Reading a minibinder interface on a phosphate acyltransferase

The starting design is a 65-residue minibinder that lays a strand and two helices against a phosphate acyltransferase from a Clostridiales bacterium, possibly a single domain of that enzyme. Every structure and binding outcome here is computed, not measured.

Target sequence: MVGRIKGIIRPAIGAILPCIDKEYMLIDAGANTNCKKENFLQFSEMGKIYLEKTGKKTNPKIGLLNIGTEETKGSDMHKEAYMYLKEHYEEKGLNFIGNIEARDPFTGDVDLVVSDGFTGNIFIKTLEGFRKNDIINI

Starting binder: QNLPKLPGAEYFPLSPPNDEEFVKRFRESQKGSKVSKKKVEDVIKEMVKLMKKYKKEEEEELLNN

The binder's strand pairs with a target strand through backbone hydrogen bonds, from Glu10, Phe12 and Leu14 to the target's Ile16, Gly14 and Ala12, respectively. Its second helix rests Val43, Met47, Leu50 and Tyr54 along the target helix spanning Gln42 to Thr54. Near its N-terminus, Leu6 and Pro7 lean on the target's Arg131. Each candidate adds binder mutations to the reference, the best design so far, which begins as this one.

What is the expected effect of V43W + K55R? Binder Val43 packs against target Tyr50 and Lys53, while binder Lys55 has no lasting contact. Binding is expected to diminish sharply. The candidate cannot be placed on the target with confidence, so there are no new contacts to read. Tryptophan may be too bulky for valine's place between the helices, though the two mutations are not tested apart.

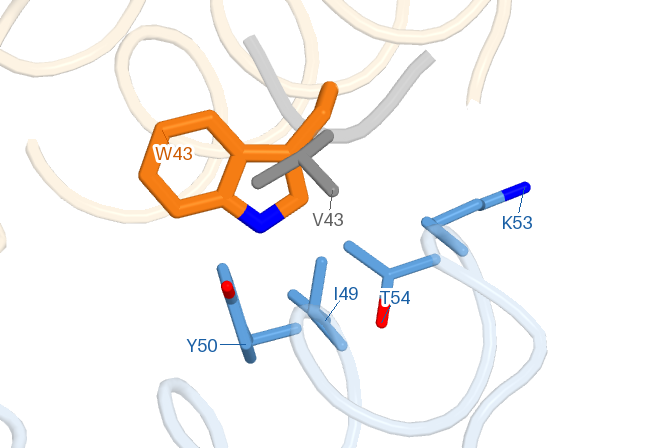
V43W beside target Ile49, Tyr50, Lys53 and Thr54, with the old side chain gray, the new one orange and target residues blue. Each close-up shows one of several predicted models, with close polar atoms joined by dashes; the discussion ignores those that don't recur across predictions.

Is predicted binding preserved, improved or reduced after A9S + M47R? Binder Ala9 grazes target Ile16, Leu17 and Pro18, and binder Met47 lies against target Met46 and Ile49. It is reduced. The serine sits much as the alanine does, but the arginine keeps Met46 and loses Ile49. A charged group on this hydrophobic patch is the likelier cause.

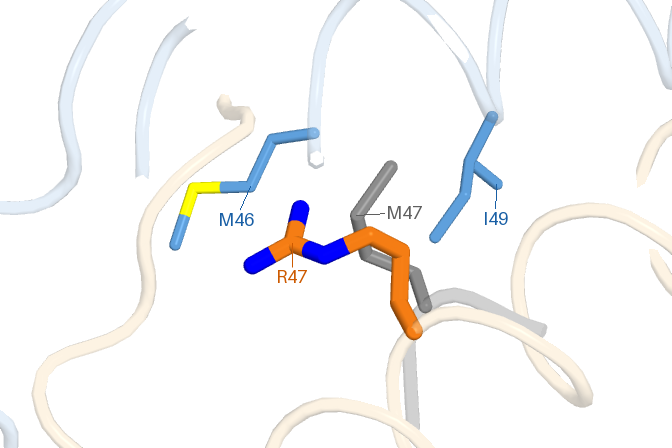
M47R with target Met46 and Ile49.

How should E10S + E57D compare with the reference? Binder Glu10 pairs its backbone with target Ile16 and brings its charge near target Glu23; binder Glu57 just brushes target Lys92. Predicted binding is comparable. The serine keeps the backbone bond and removes the like-charge pairing, while the aspartate makes no steady contact. Relieving that repulsion apparently brings little here.

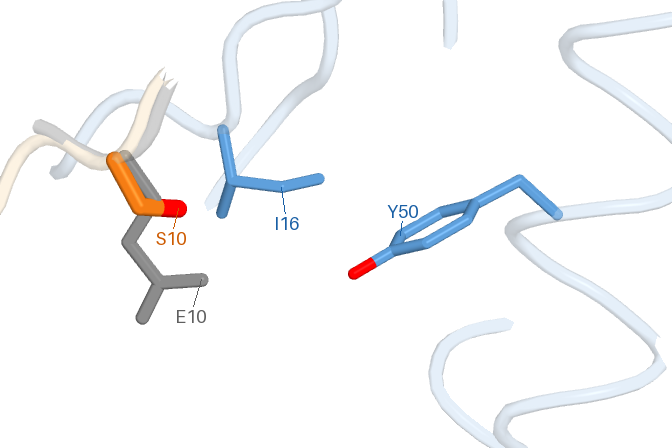
E10S with target Ile16 and Tyr50.

Does M47L + E58A compromise binding? Binder Met47 covers target Met46 and Ile49, and binder Glu58 rests on target Ile8. No, binding is predicted to stay about the same. The leucine holds the methionine's partners, and the alanine only skims target Ile5 and Lys6. Position 47 seems to accept another hydrophobic side chain of similar size. With no gain, the starting design remains the reference.

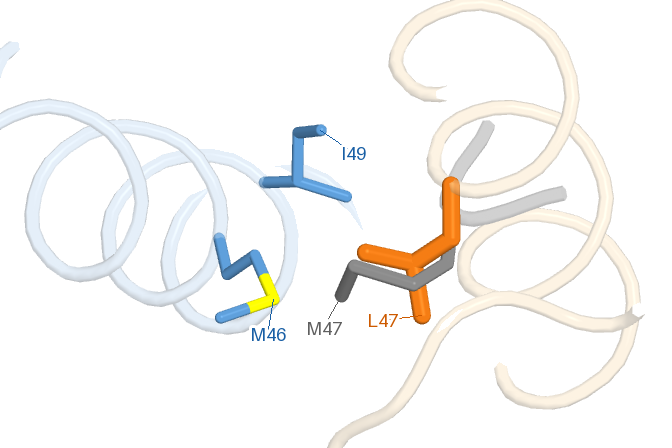
M47L with target Met46 and Ile49.

Does binding survive Y54A + K55M intact? Binder Tyr54 packs against target Ile8, Ile9 and Gln42 and hydrogen-bonds to target Glu45; binder Lys55 has no regular partner. No, it is predicted to weaken. Neither new residue holds on to the target. Losing the ring and its hydroxyl probably explains the drop, since alanine can replace neither.

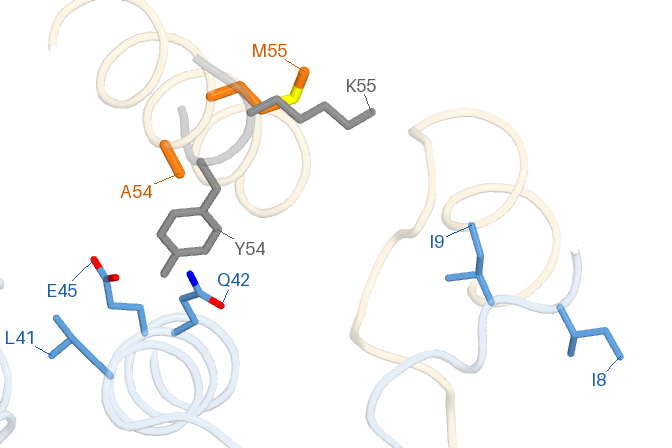
Y54A + K55M with target Ile8, Ile9, Gln42 and Glu45.

Does K39N + E58R weaken binding? Binder Lys39 packs on target Thr54 and hydrogen-bonds to its backbone, and binder Glu58 touches target Ile8. No, modelled binding looks unaffected. The asparagine gives up the hydrogen bond but sits against target Lys53 and Thr54, and the arginine hardly reaches target Ile5. Both positions appear tolerant in this design, and neither mutation is kept.

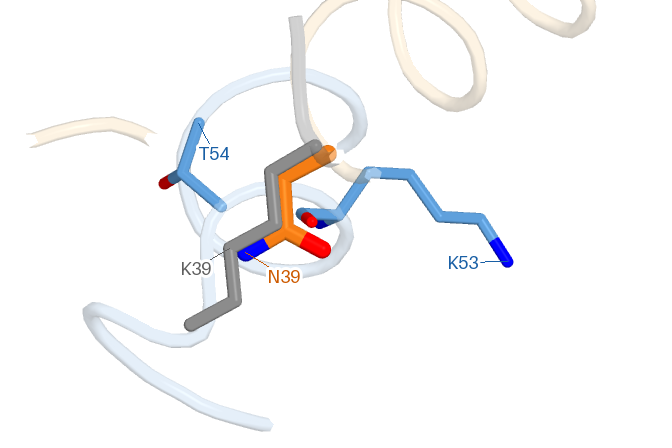
K39N with target Lys53 and Thr54.

What effect should P13F + Y54Q have? Binder Pro13 lightly touches target Ala12, while binder Tyr54 engages target Ile8, Ile9, Gln42 and Glu45. The pair is expected to diminish binding. The phenylalanine finds target Ile13, but the glutamine retains only Gln42. Replacing the tyrosine again looks costly, although removing proline could also alter the strand.

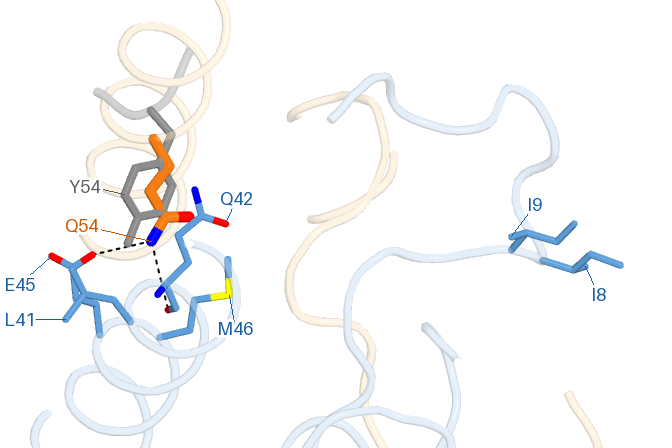
Y54Q with target Ile8, Ile9, Gln42 and Glu45.

Does E10T + K34G preserve, improve or reduce binding? Binder Glu10 bonds to the backbone of target Ile16, close to target Glu23, and binder Lys34 sits in a loop with no steady contact. Predicted binding improves, and this candidate becomes the reference. The threonine keeps the backbone bond without the charge, and the glycine stays clear of the target. Elsewhere, binder Phe22 meets target Pro11, binder Gln30 meets target Tyr50, and binder Lys53 forms a salt bridge with target Glu45. The serine candidate also removed the charge and gained nothing, so that is probably not the whole story. Threonine's preference for strands or glycine's freedom in a loop may help the binder settle.

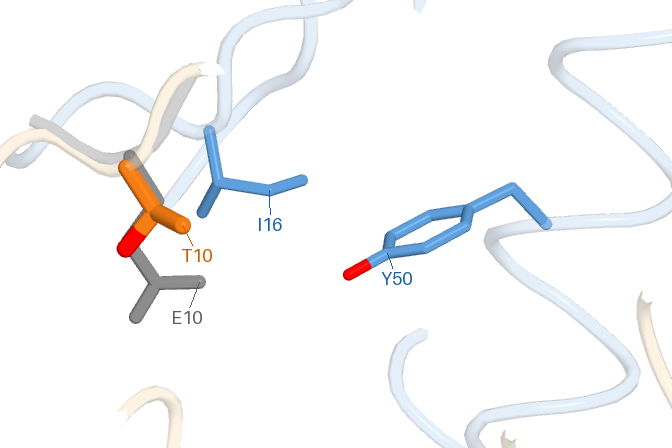
E10T with target Ile16 and Tyr50.

How does Y54Q + E58Q fare against this reference? Here binder Tyr54 packs on target Gln42 and Glu45 and hydrogen-bonds to the latter, while binder Glu58 lies on target Ile5 and Lys6, bonding to the Lys6 backbone. Predicted binding is impaired. The glutamine at 54 keeps the hydrogen bond but loses the packing on Glu45, the one at 58 makes only glancing contact, and the salt bridge from binder Lys53 disappears. A hydrogen bond alone may not substitute for the ring, though position 58 could share the blame.

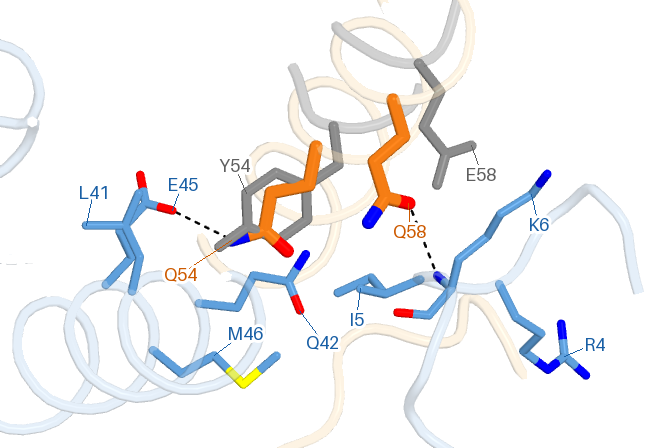
Y54Q + E58Q with target Ile5, Lys6, Gln42 and Glu45.

Is binding compromised by Y11Q + M51L? Binder Tyr11 sits on target Ala15 and Ile124, and binder Met51 has no persistent contact in this reference. Yes, it is predicted to suffer. The glutamine reaches the same partners and the leucine picks up target Ile5, but binder Phe12 loses target Ala15 and binder Phe22 loses target Pro11. A flexible, polar side chain may cover this hydrophobic spot less well than a ring does.

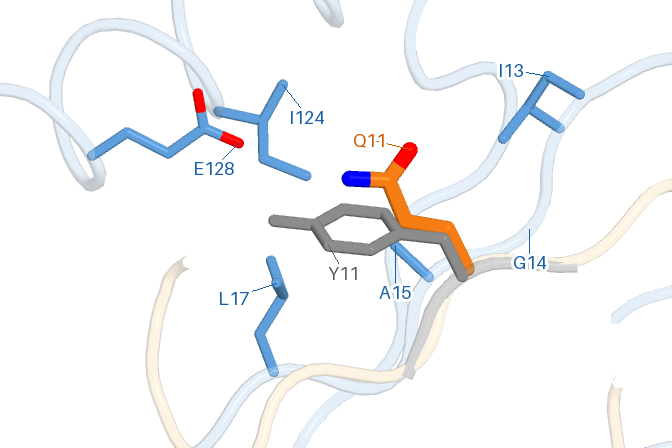
Y11Q with target Ala15, Ile124 and Glu128.

Does binding come through Q1Y + K53H intact? Binder Gln1 has no settled contact, and binder Lys53 pairs with target Glu45 while lying near the like-charged target Lys92. No, the prediction is weaker binding. The tyrosine packs against target Ile13, Gly30 and Ala31, but the mostly neutral histidine drops the salt bridge, and another between binder Glu57 and target Lys92 goes too. The lost charge pairs plausibly outweigh the added packing.

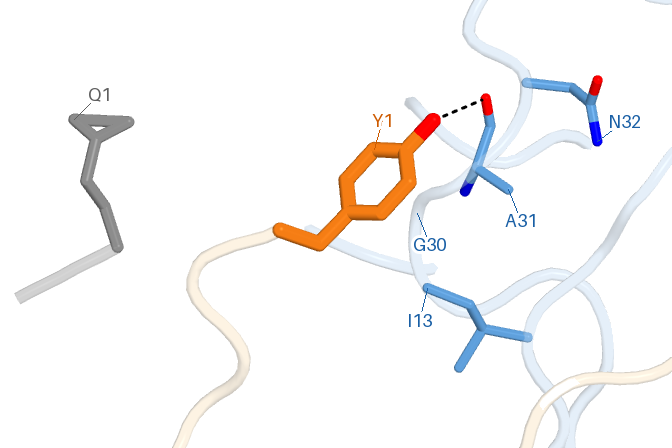
Q1Y with target Ile13, Gly30 and Ala31, the old binder laid onto the new pose.

Is binding weakened by K5R + M47R? Binder Lys5 only brushes target Glu128, and binder Met47 packs on target Met46 and Ile49. Yes, it is expected to be. The arginine at 5 stays just as peripheral, while the one at 47 again lets go of Ile49. The same result alongside a different mutation strengthens the inference that this patch disfavors arginine.

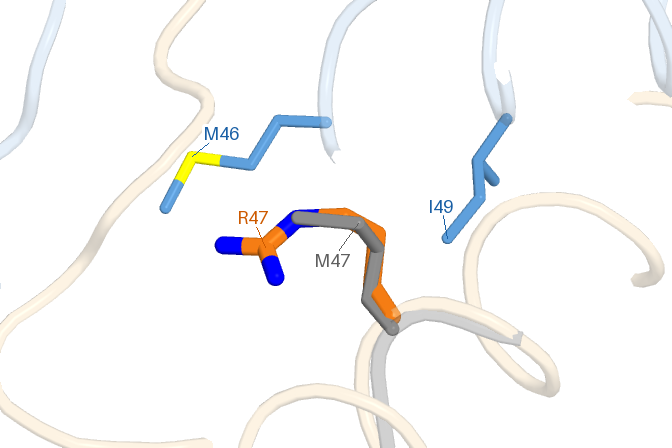
M47R with target Met46 and Ile49.

What should we expect from Y11H + F26L? Binder Tyr11 covers target Ala15 and Ile124, and binder Phe26 leans on target Tyr50. Expect diminished binding. The histidine keeps the tyrosine's partners, but the leucine no longer holds Tyr50, and binder Ser15 and Phe22 both lose target Pro11. Giving up either large aromatic ring could be responsible.

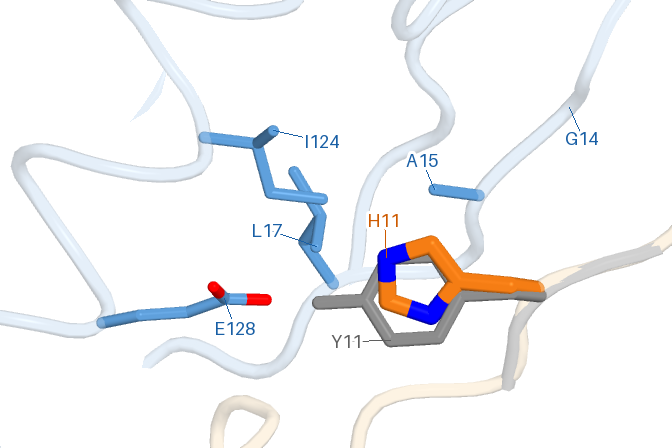
Y11H with target Ala15, Ile124 and Glu128.

Is binding preserved, improved or reduced with Q1L + Q30F? Binder Gln1 has no stable partner, whereas binder Gln30 both packs on target Tyr50 and hydrogen-bonds to it. Predicted binding is greatly reduced. The leucine touches target Ile13, and the phenylalanine packs on Tyr50 without the hydrogen bond. Binder Phe22 leaves target Pro11, and the salt bridge to target Glu45 breaks. The lost polar contacts may matter, but they do not clearly explain so large a fall, and the other candidate with a larger or greasier first residue also declined.

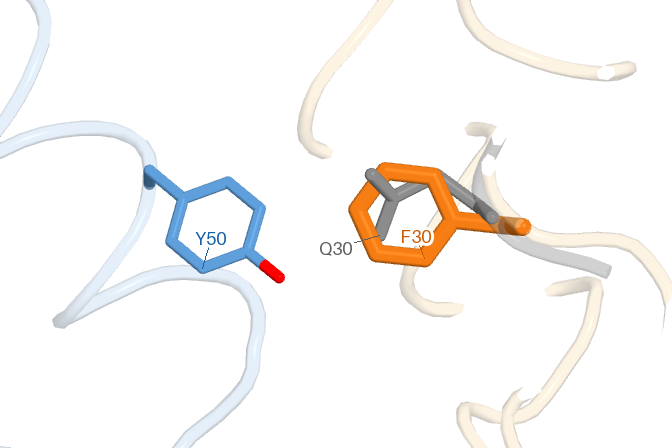
Q30F with target Tyr50.

Where does L14I + M47L stand relative to the reference? Binder Leu14 pairs its backbone with target Ala12 and packs on target Ile27 and Met46, while binder Met47 rests on target Met46 and Ile49. Predicted binding improves, making this the new reference. The isoleucine keeps those contacts and adds packing on Ala12, and the leucine takes over the methionine's partners. Isoleucine branches next to the backbone, which suits a strand. Since M47L was neutral in an earlier pairing, L14I is a plausible source of the gain, but it is never tested alone.

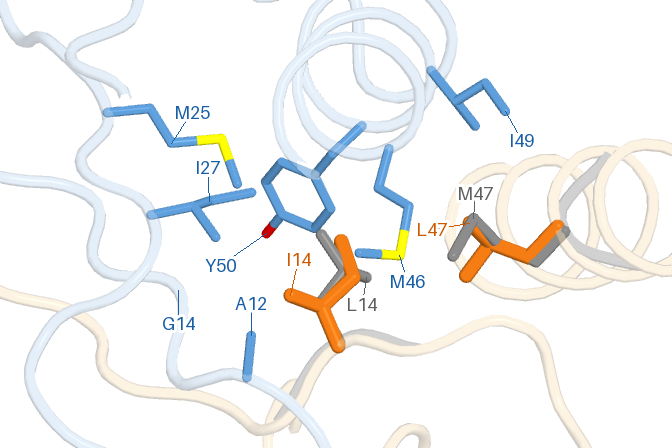
L14I + M47L with target Ala12, Ile27, Met46 and Ile49.

Does S15A + K55Q compromise binding? Binder Ser15 rests on target Pro11, and binder Lys55 now lies near the like-charged target Arg4. Yes, predicted binding falls. The alanine trades Pro11 for packing on target Met46 and a backbone bond to target Ala12, and the glutamine bonds to the backbone of target Gly3. Meanwhile binder Pro16 loses target Met46 and binder Lys53 loses its salt bridge. The new hydrogen bonds apparently do not repay these shifts.

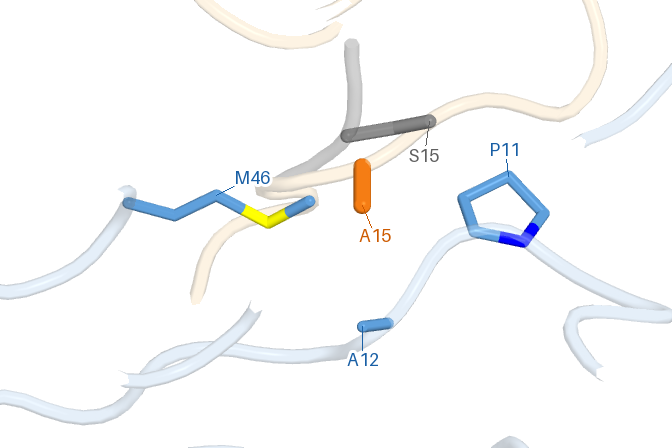
S15A with target Pro11, Ala12 and Met46.

The best design overall carries E10T + L14I + K34G + M47L. It is predicted to bind far better than the start, and its interface is modelled with confidence.

Final binder: QNLPKLPGATYFPISPPNDEEFVKRFRESQKGSGVSKKKVEDVIKELVKLMKKYKKEEEEELLNN

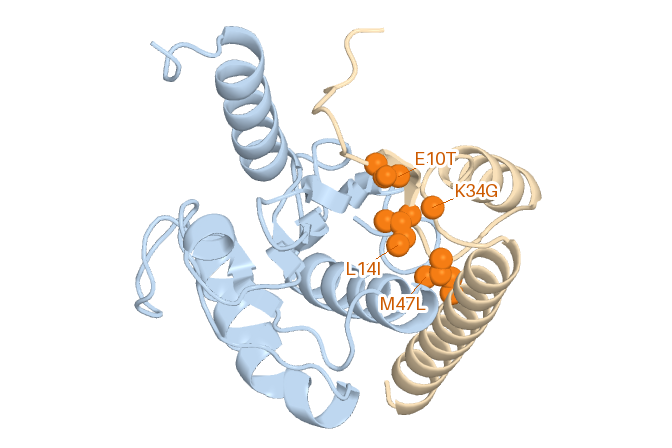
The final complex, with the target pale blue, the binder pale orange and the side chains that differ from the start as orange spheres.

The predictions favor a binder strand that pairs with the target from Ala12 to Ile16, with threonine at 10, tyrosine at 11 over target Ala15 and Ile124, phenylalanine at 12 and isoleucine at 14. Around target Tyr50 they favor the binder's Phe26, a hydrogen-bonding Gln30 and a compact Val43. Target Met46 and Ile49 suit hydrophobic side chains such as the binder's Leu47 and Leu50, and target Glu45 suits the binder's Lys53 and Tyr54. Glycine at 34 accompanies a gain without touching the target.

Because mutations come in pairs, the warnings are inferences. The predictions disfavor arginine at binder position 47, tryptophan at 43, phenylalanine at 30, and smaller replacements for the aromatic rings at 11, 26 and 54. New contacts from the binder's first residue do not make up for losses elsewhere, so the safer course is to keep the paired strand, the hydrophobic patch and the salt bridge to target Glu45 together.